The target was an HU family DNA-binding protein from Chloroflexota.

Target sequence: MNHTQRIAHVARQRRYLTKALVREAVESYFEVLAEDISTGDWVDLPGIGKLQVIQEDANVELTSFGSNGQRVKRRVTRRLRTRIRLYDRFKVRCRNK

Starting minibinder sequence: SEEKKEERELLMVNVGVGLAKEFRGNGFTPEQAESFATEFLENFPSSEAMAMVFAFLVAFEYPDASQEEILELYEEIYDQ

In silico complex, binder last:
């Protein structure tokens, strides 16, 4: 499903929607979006830009917080990386805020 | 499923961190970043959107914070 089809689907439901139904529609959208992102290809975020999430091999120490707030170091071999390119129209909208 | 929803939230945290870096690279102010985050959550009231916005705002304010630190902070605040 492309973005225009997702928007049309949600908009068609809005005239009869409760908050719960809107939440369900939005969650379904994110489910499809996550599947598209998981391919590793560039995925359009309509009105915002394009993003790509890749899994990189990493051999790094990372810091995390323990249950008591102390910093805990661990070694990871894989982590996600997101790259984003914003549309000019979106940048203009954000600058006028 | 709940497991897939949690996986989507993890993915969205990573997206939020990436978005914060892109916003800073484009010179947006904290006010502009907060305005975007507020509007996004108002339009997309879901746990995935909340995870993304949380990560976005934290990473924008603290650009050296790791995605793992941000995820654990999100889970501490919103975990039930």
């Amino acid at each position: 499903m492309n973005h225009t089809q997702r928007i049309a689907h949600v908009a068609r439901q809005r005239r009869y929607l409760t908050k719960a139904l809107v939440r369900e529609a939005v969650e379904s959208y994110f489910e499809v979006l996550a599947e598209d992102i998981s391919t590793g290809d560039w995925v359009d975020l309509p009105g915002i830009g394009k993003l790509q999430v890749i899994q990189e091999d990493a051999n790094v120490e990372l810091t995390s917080f323990g249950s008591n707030g102390q910093r805990v170091k661990r070694r990871v071999t894989r982590r996600l990386r997101t790259r984003i390119r914003l549309y000019d129209r979106f940048k203009v909208r954000c600058r006028n805020k | 499923s709940e497991e897939k929803k949690e996986e989507r939230e993890l993915l969205m945290v990573n997206v939020g961190v990436g978005l914060a870096k892109e916003f800073r690279g484009n010179g947006f102010t904290p006010e502009q970043a907060e305005s975007f985050a507020t509007e996004f959550l108002e339009n997309f009231p879901s746990s995935e959107a909340m995870a993304m916005v949380f990560a976005f705002l934290v990473a924008f304010e603290y650009p050296d914070a790791s995605q793992e630190e941000i995820l654990e902070l999100y889970e501490e605040i919103y975990d039930q």

None of these binders was made or assayed, so every structure and outcome is a computed prediction.

## Mutant 1

N26E+F28L was predicted to impair binding severely relative to the starting design, which served as the first template. Binder N26 had hydrogen-bonded to target K91, while F28, in the adjoining loop, had rested against target K91, C94 and R95. The mutant could not be placed reliably on the target, leaving the loss unexplained.

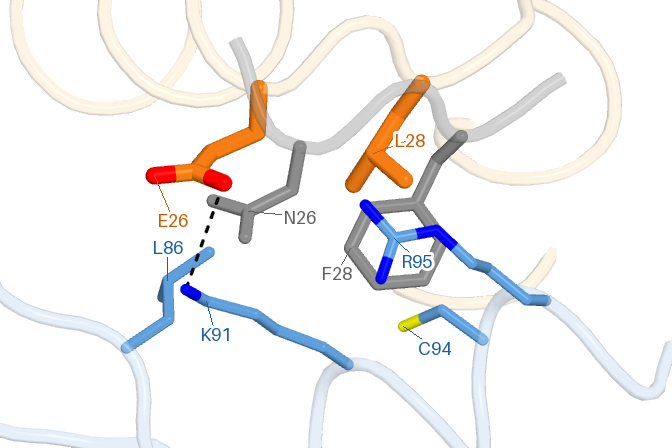
N26E+F28L near target K91, C94 and R95, with old side chains in gray, new ones in orange and target residues in blue. Throughout, dashed lines are the polar contacts of just the one model drawn; some don't hold up in repeat predictions, and the text doesn't count them.

## Mutant 2

K5R+F28E was far inferior by the score and was discarded. Binder K5 had only grazed target E27, whereas F28 had lain against a target helix. No dependable complex emerged, but a charged carboxylate was plausibly a poor substitute for the nonpolar ring.

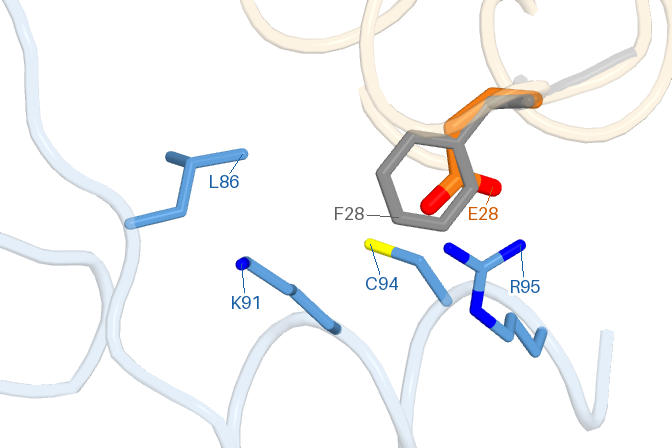
F28E, overlaid on the template's pose, near target K91, C94 and R95.

## Mutant 3

N14T+Q32W was predicted to be highly damaging. Binder N14 had hydrogen-bonded to the backbone of target L80 and T82, and binder Q32 to that of target R95. Branched threonine or bulky tryptophan might have disturbed these bonds, although the model was too uncertain to tell.

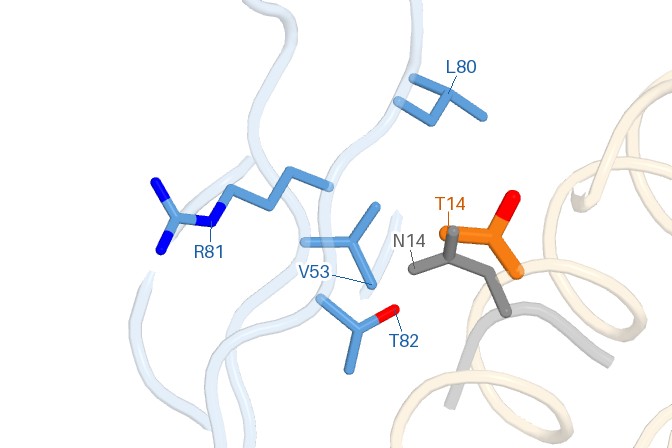
N14T beside target L80, R81 and T82.

## Mutant 4

By the score, Q67T+D79E was inferior to the template. Binder Q67 had hydrogen-bonded to the backbone of target L80, while binder D79 had no consistent partner. Threonine may have been too short to reach that backbone, but the new contacts were unresolved.

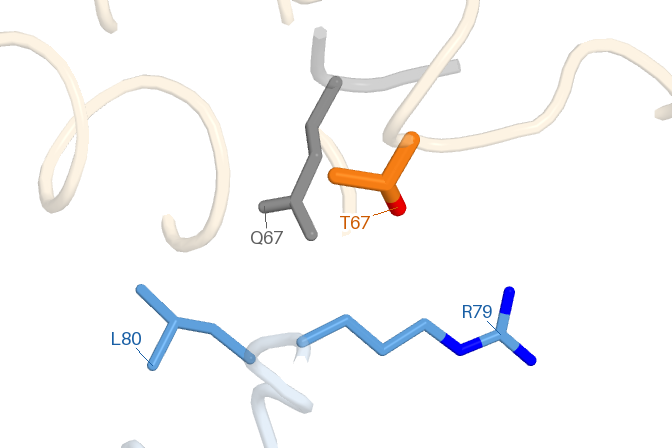
Q67T beside target R79 and L80.

## Mutant 5

N14K+F28W was predicted to impair binding, so the starting design remained the template. Both changes enlarged side chains already touching the target, one at its L80–T82 strand and one near its C94. Crowding was a possible cause, with no trustworthy structure to confirm it.

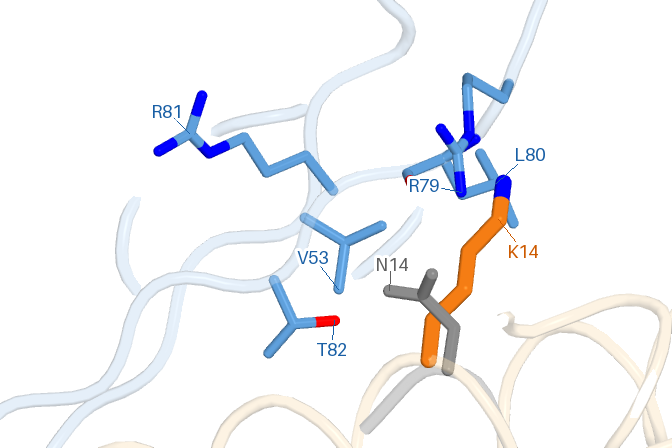
N14K, superimposed on the template's pose, near target L80, R81 and T82.

## Mutant 6

M12F+F28L was predicted to improve binding greatly and became the template. Binder M12, in helix 1, had contacted target F30, but F12 reached target L33 and I37 as well. Binder L28 kept the contact with target C94 while giving up K91 and R95. Fuller coverage of a hydrophobic patch by the F12 ring was a reasonable explanation, although neither change was tried alone.

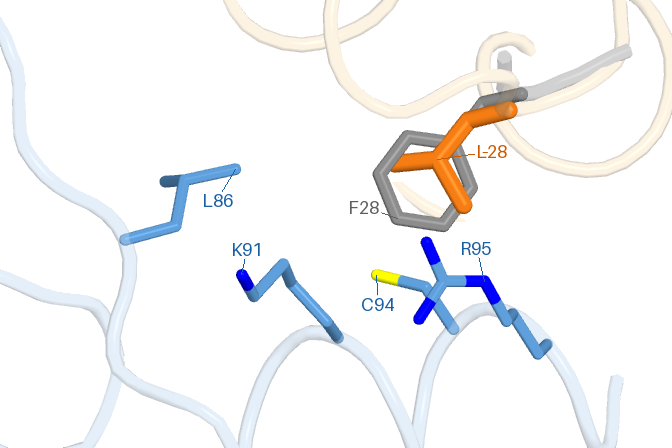
F28L near target L86, K91, C94 and R95.

## Mutant 7

Against the new template, F12L+F23K was far inferior by the score. It removed two binder rings, one lying on target F30, L33 and I37, the other on target L86, F90 and C94. No reliable arrangement was found. Leucine may have underfilled the first patch, and burying lysine's charge in the second would probably have been costly.

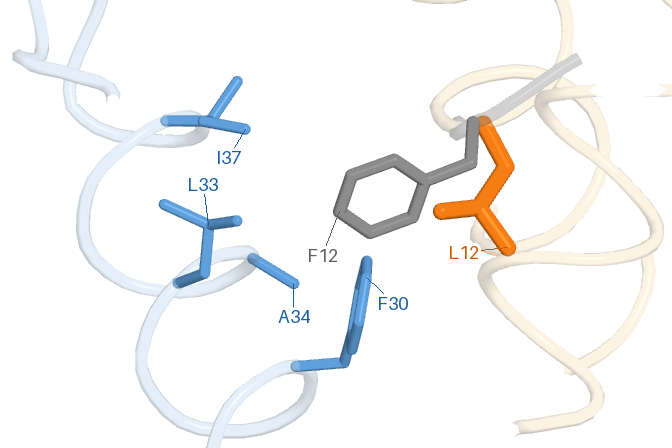
F12L, laid over the template's pose, near target F30, L33 and I37.

## Mutant 8

E22S+F23V was predicted to be very damaging. Binder E22 had lain along target I84 and L86, next to the patch covered by binder F23. Shortening both side chains probably exposed nonpolar surface, though the mutant's placement was uncertain.

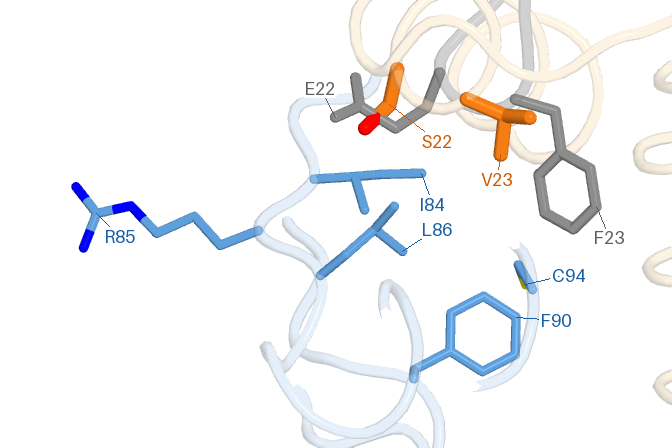
E22S+F23V near target I84, L86, F90 and C94.

## Mutant 9

A large impairment of binding was predicted for L11S+L19V. Binder L11 had nestled among target A34, I37 and V53, and binder L19 had met target I84. The new contacts could not be established, but small polar serine and shorter valine presumably covered these hydrophobic residues less well.

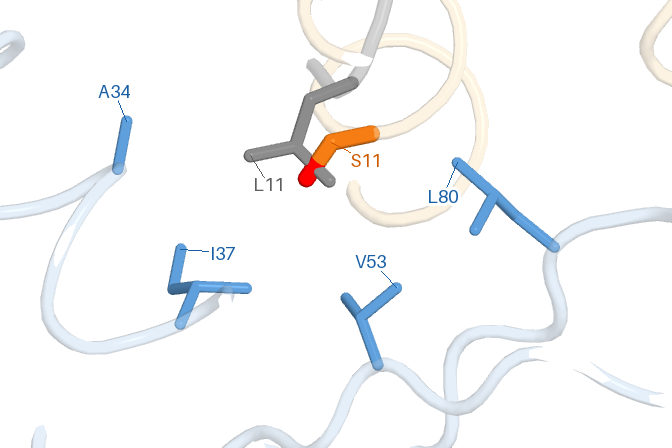
L11S, overlaid on the template's pose, among target A34, I37 and V53.

## Mutant 10

F44Y+E48S was predicted to be advantageous, and both changes were carried forward. Binder Y44 still touched target V26 and F30, and binder S48 still touched F30. The gains lay elsewhere: binder F36 met target I48, binder S46 met target V26, and the backbone of binder S47 hydrogen-bonded to target E27. Removing a negative charge may have let this region settle nearer the acidic E27, but the two changes were not separated.

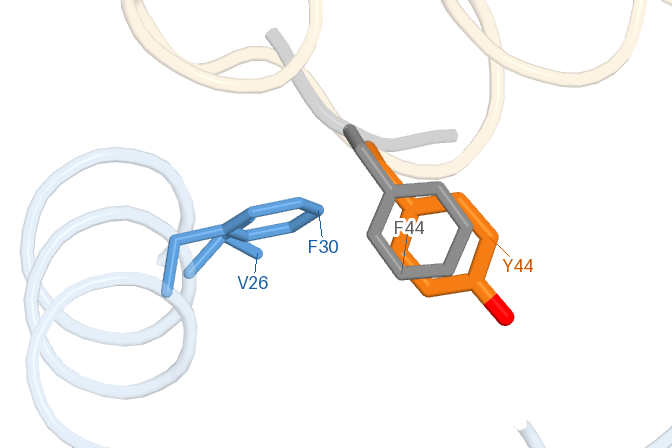
F44Y beside target V26 and F30.

## Mutant 11

R8K+E22L proved far inferior by the score. Binder R8 had lain against target A34 and formed a salt bridge with target E31. Lysine preserved the charge, and leucine at binder position 22 seemed suited to target I84 and L86, so the old contacts offered no clear explanation. The mutant gave no credible complex.

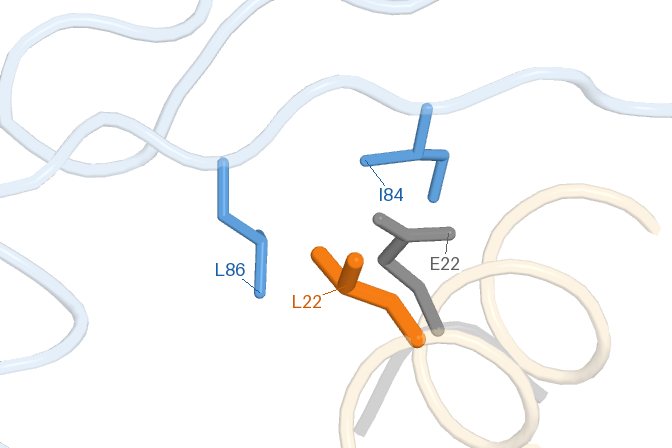
E22L, superimposed on the template's pose, beside target I84 and L86.

## Mutant 12

A49I+E68Q was predicted to impair binding sharply. Binder A49 had sat against target F30, while binder E68 had touched target L62 and paired with target R79. Isoleucine may have been too large, and neutral glutamine could not form that salt bridge. Without a dependable model, either remained a possible cause.

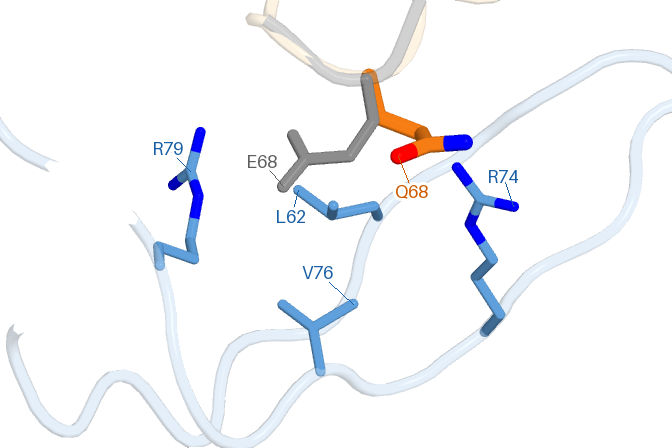
E68Q near target L62, V76 and R79.

## Mutant 13

N14S+N26E was superior by the score and became the template. Binder S14 kept hydrogen bonds to target T82, although asparagine's bonds to the target backbone were lost. Binder E26 formed salt bridges with target K91 and R95, complementing their positive charge. Elsewhere, binder V15, P45 and Q67 gained packing against target L51, V26 and L80, respectively, while binder Q32 lost its contact with target C94.

This template contained both changes from mutant 1, which suggested that their effect depended on the surrounding sequence.

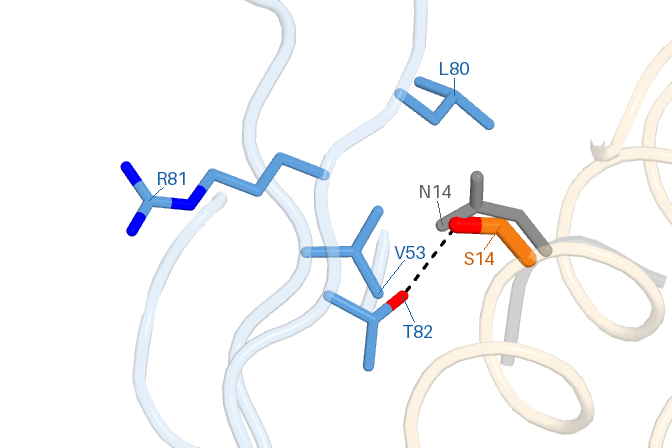
N14S beside target L80, R81 and T82.

## Mutant 14

V15W+E76I was predicted to be severely damaging. Binder V15 had fitted against target L51, whereas binder E76 had scarcely reached target F65. Too little room for tryptophan seemed the likelier cause, although no binding mode could be assigned with confidence.

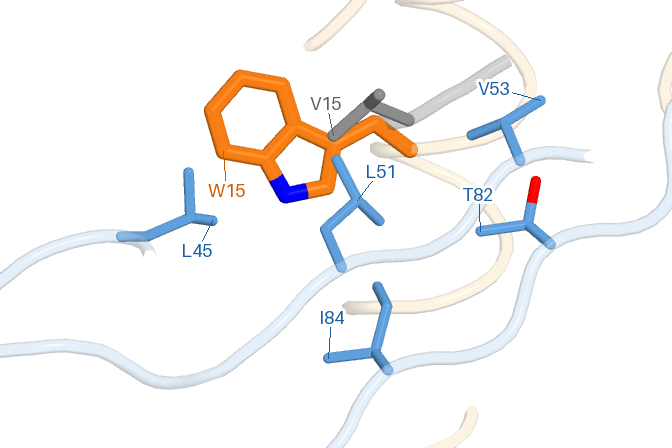
V15W near target L51, V53 and I84.

## Mutant 15

The double reversion E26N+L28F was predicted to be tolerated, with essentially no net effect, and the template was kept. Binder N26 exchanged the salt bridges for a hydrogen bond to target K91, and binder F28 regained contact with that lysine. The changes may have offset each other. Alternatively, both mattered little, and the earlier gains owed more to M12F and N14S.

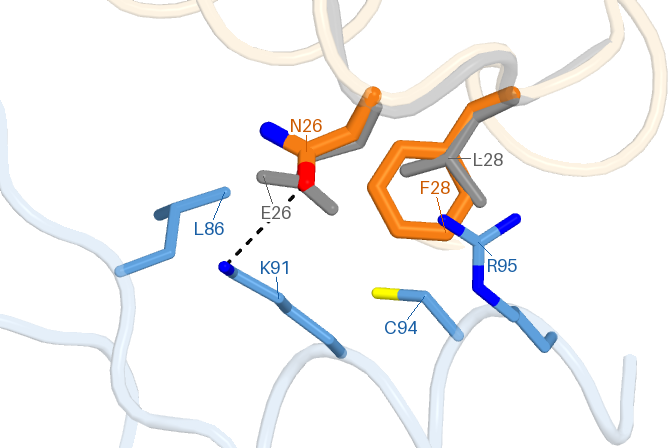
E26N+L28F near target K91, C94 and R95.

## Mutant 16

By the score, R8W+E26D was far inferior. Binder W8 still lay against target E31 and A34 but lacked the salt bridge to E31. The shorter binder D26 kept its salt bridge to target K91 and lost the one to R95. Because mutant 15 had also lacked the R95 bridge, suspicion fell more on R8W, though that change was not isolated.

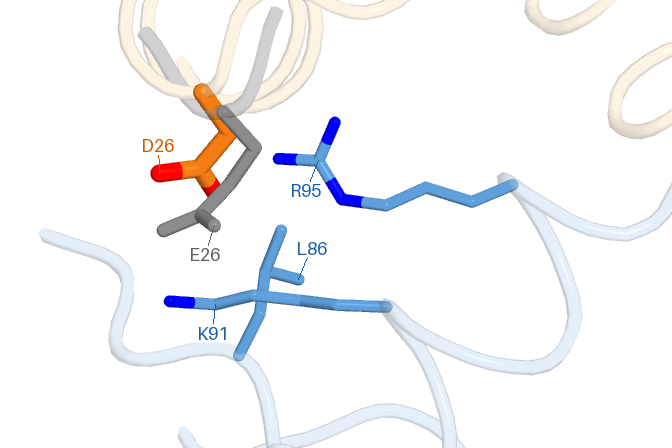
E26D beside target K91 and R95.

## Mutant 17

E69F+E72S was predicted to leave binding about unchanged and was not adopted. In binder helix 4, F69, S72 and L73 all gained packing against target F65, and S72 hydrogen-bonded to its backbone. However, the salt bridge from binder E72 to target R74 disappeared, perhaps cancelling those gains.

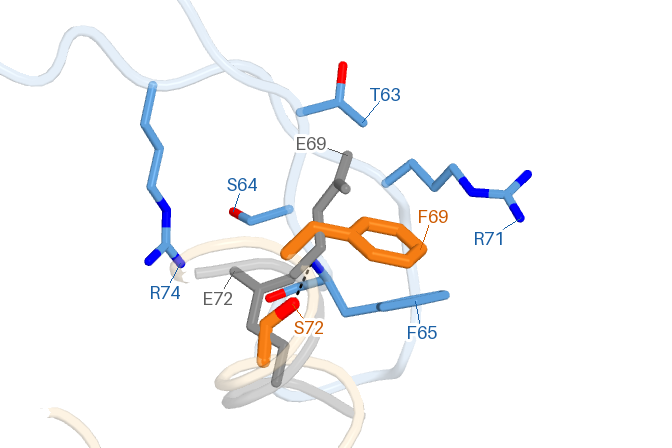
E69F+E72S near target S64, F65 and R74.

## The final design

The best design was mutant 13, which carried M12F+N14S+N26E+F28L+F44Y+E48S and was far superior to the start by the score.

Final sequence: SEEKKEERELLFVSVGVGLAKEFRGEGLTPEQAESFATEFLENYPSSSAMAMVFAFLVAFEYPDASQEEILELYEEIYDQ

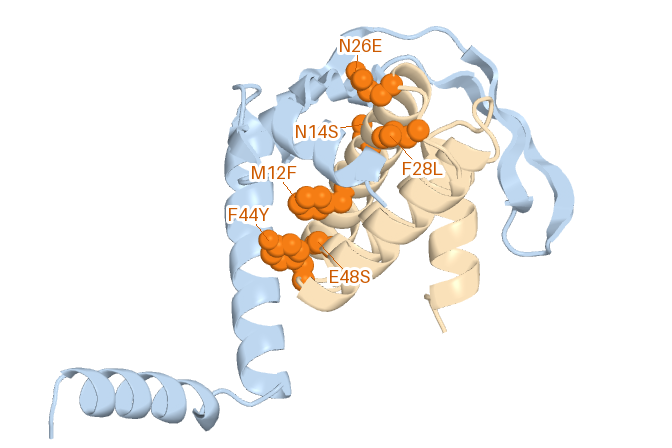
The whole final complex, with the target in pale blue, the binder in pale orange and side chains that differ from the start as orange spheres.

## What the target wanted from a binder

The predictions favored a hydrophobic face on binder helix 1: L11 against target A34, I37 and V53; aromatic F12 against target F30, L33 and I37; compact V15 against target L51; L19 against target I84; and F23 against target L86, F90 and C94. They also favored an aromatic residue at binder position 44 and small ones at 48 and 49 around target F30, with a small hydrogen-bonding serine at binder position 14 beside target T82.

Around this core, the preferred design matched charges, pairing binder R8 with target E31 and binder E68 with target R79. It also retained binder E22 over target I84 and L86, and binder Q67 at the backbone of target L80. Binder positions 26 and 28 accepted either glutamate with leucine or asparagine with phenylalanine, and positions 69 and 72 also allowed some latitude.

Since changes always came in pairs, these preferences remained inferences. On that basis, the predictions argued against shrinking the hydrophobic anchors of helix 1 or making them polar, adding bulk at binder positions 15 and 49, placing a negative charge at 28, and giving up the salt bridges at 8 and 68.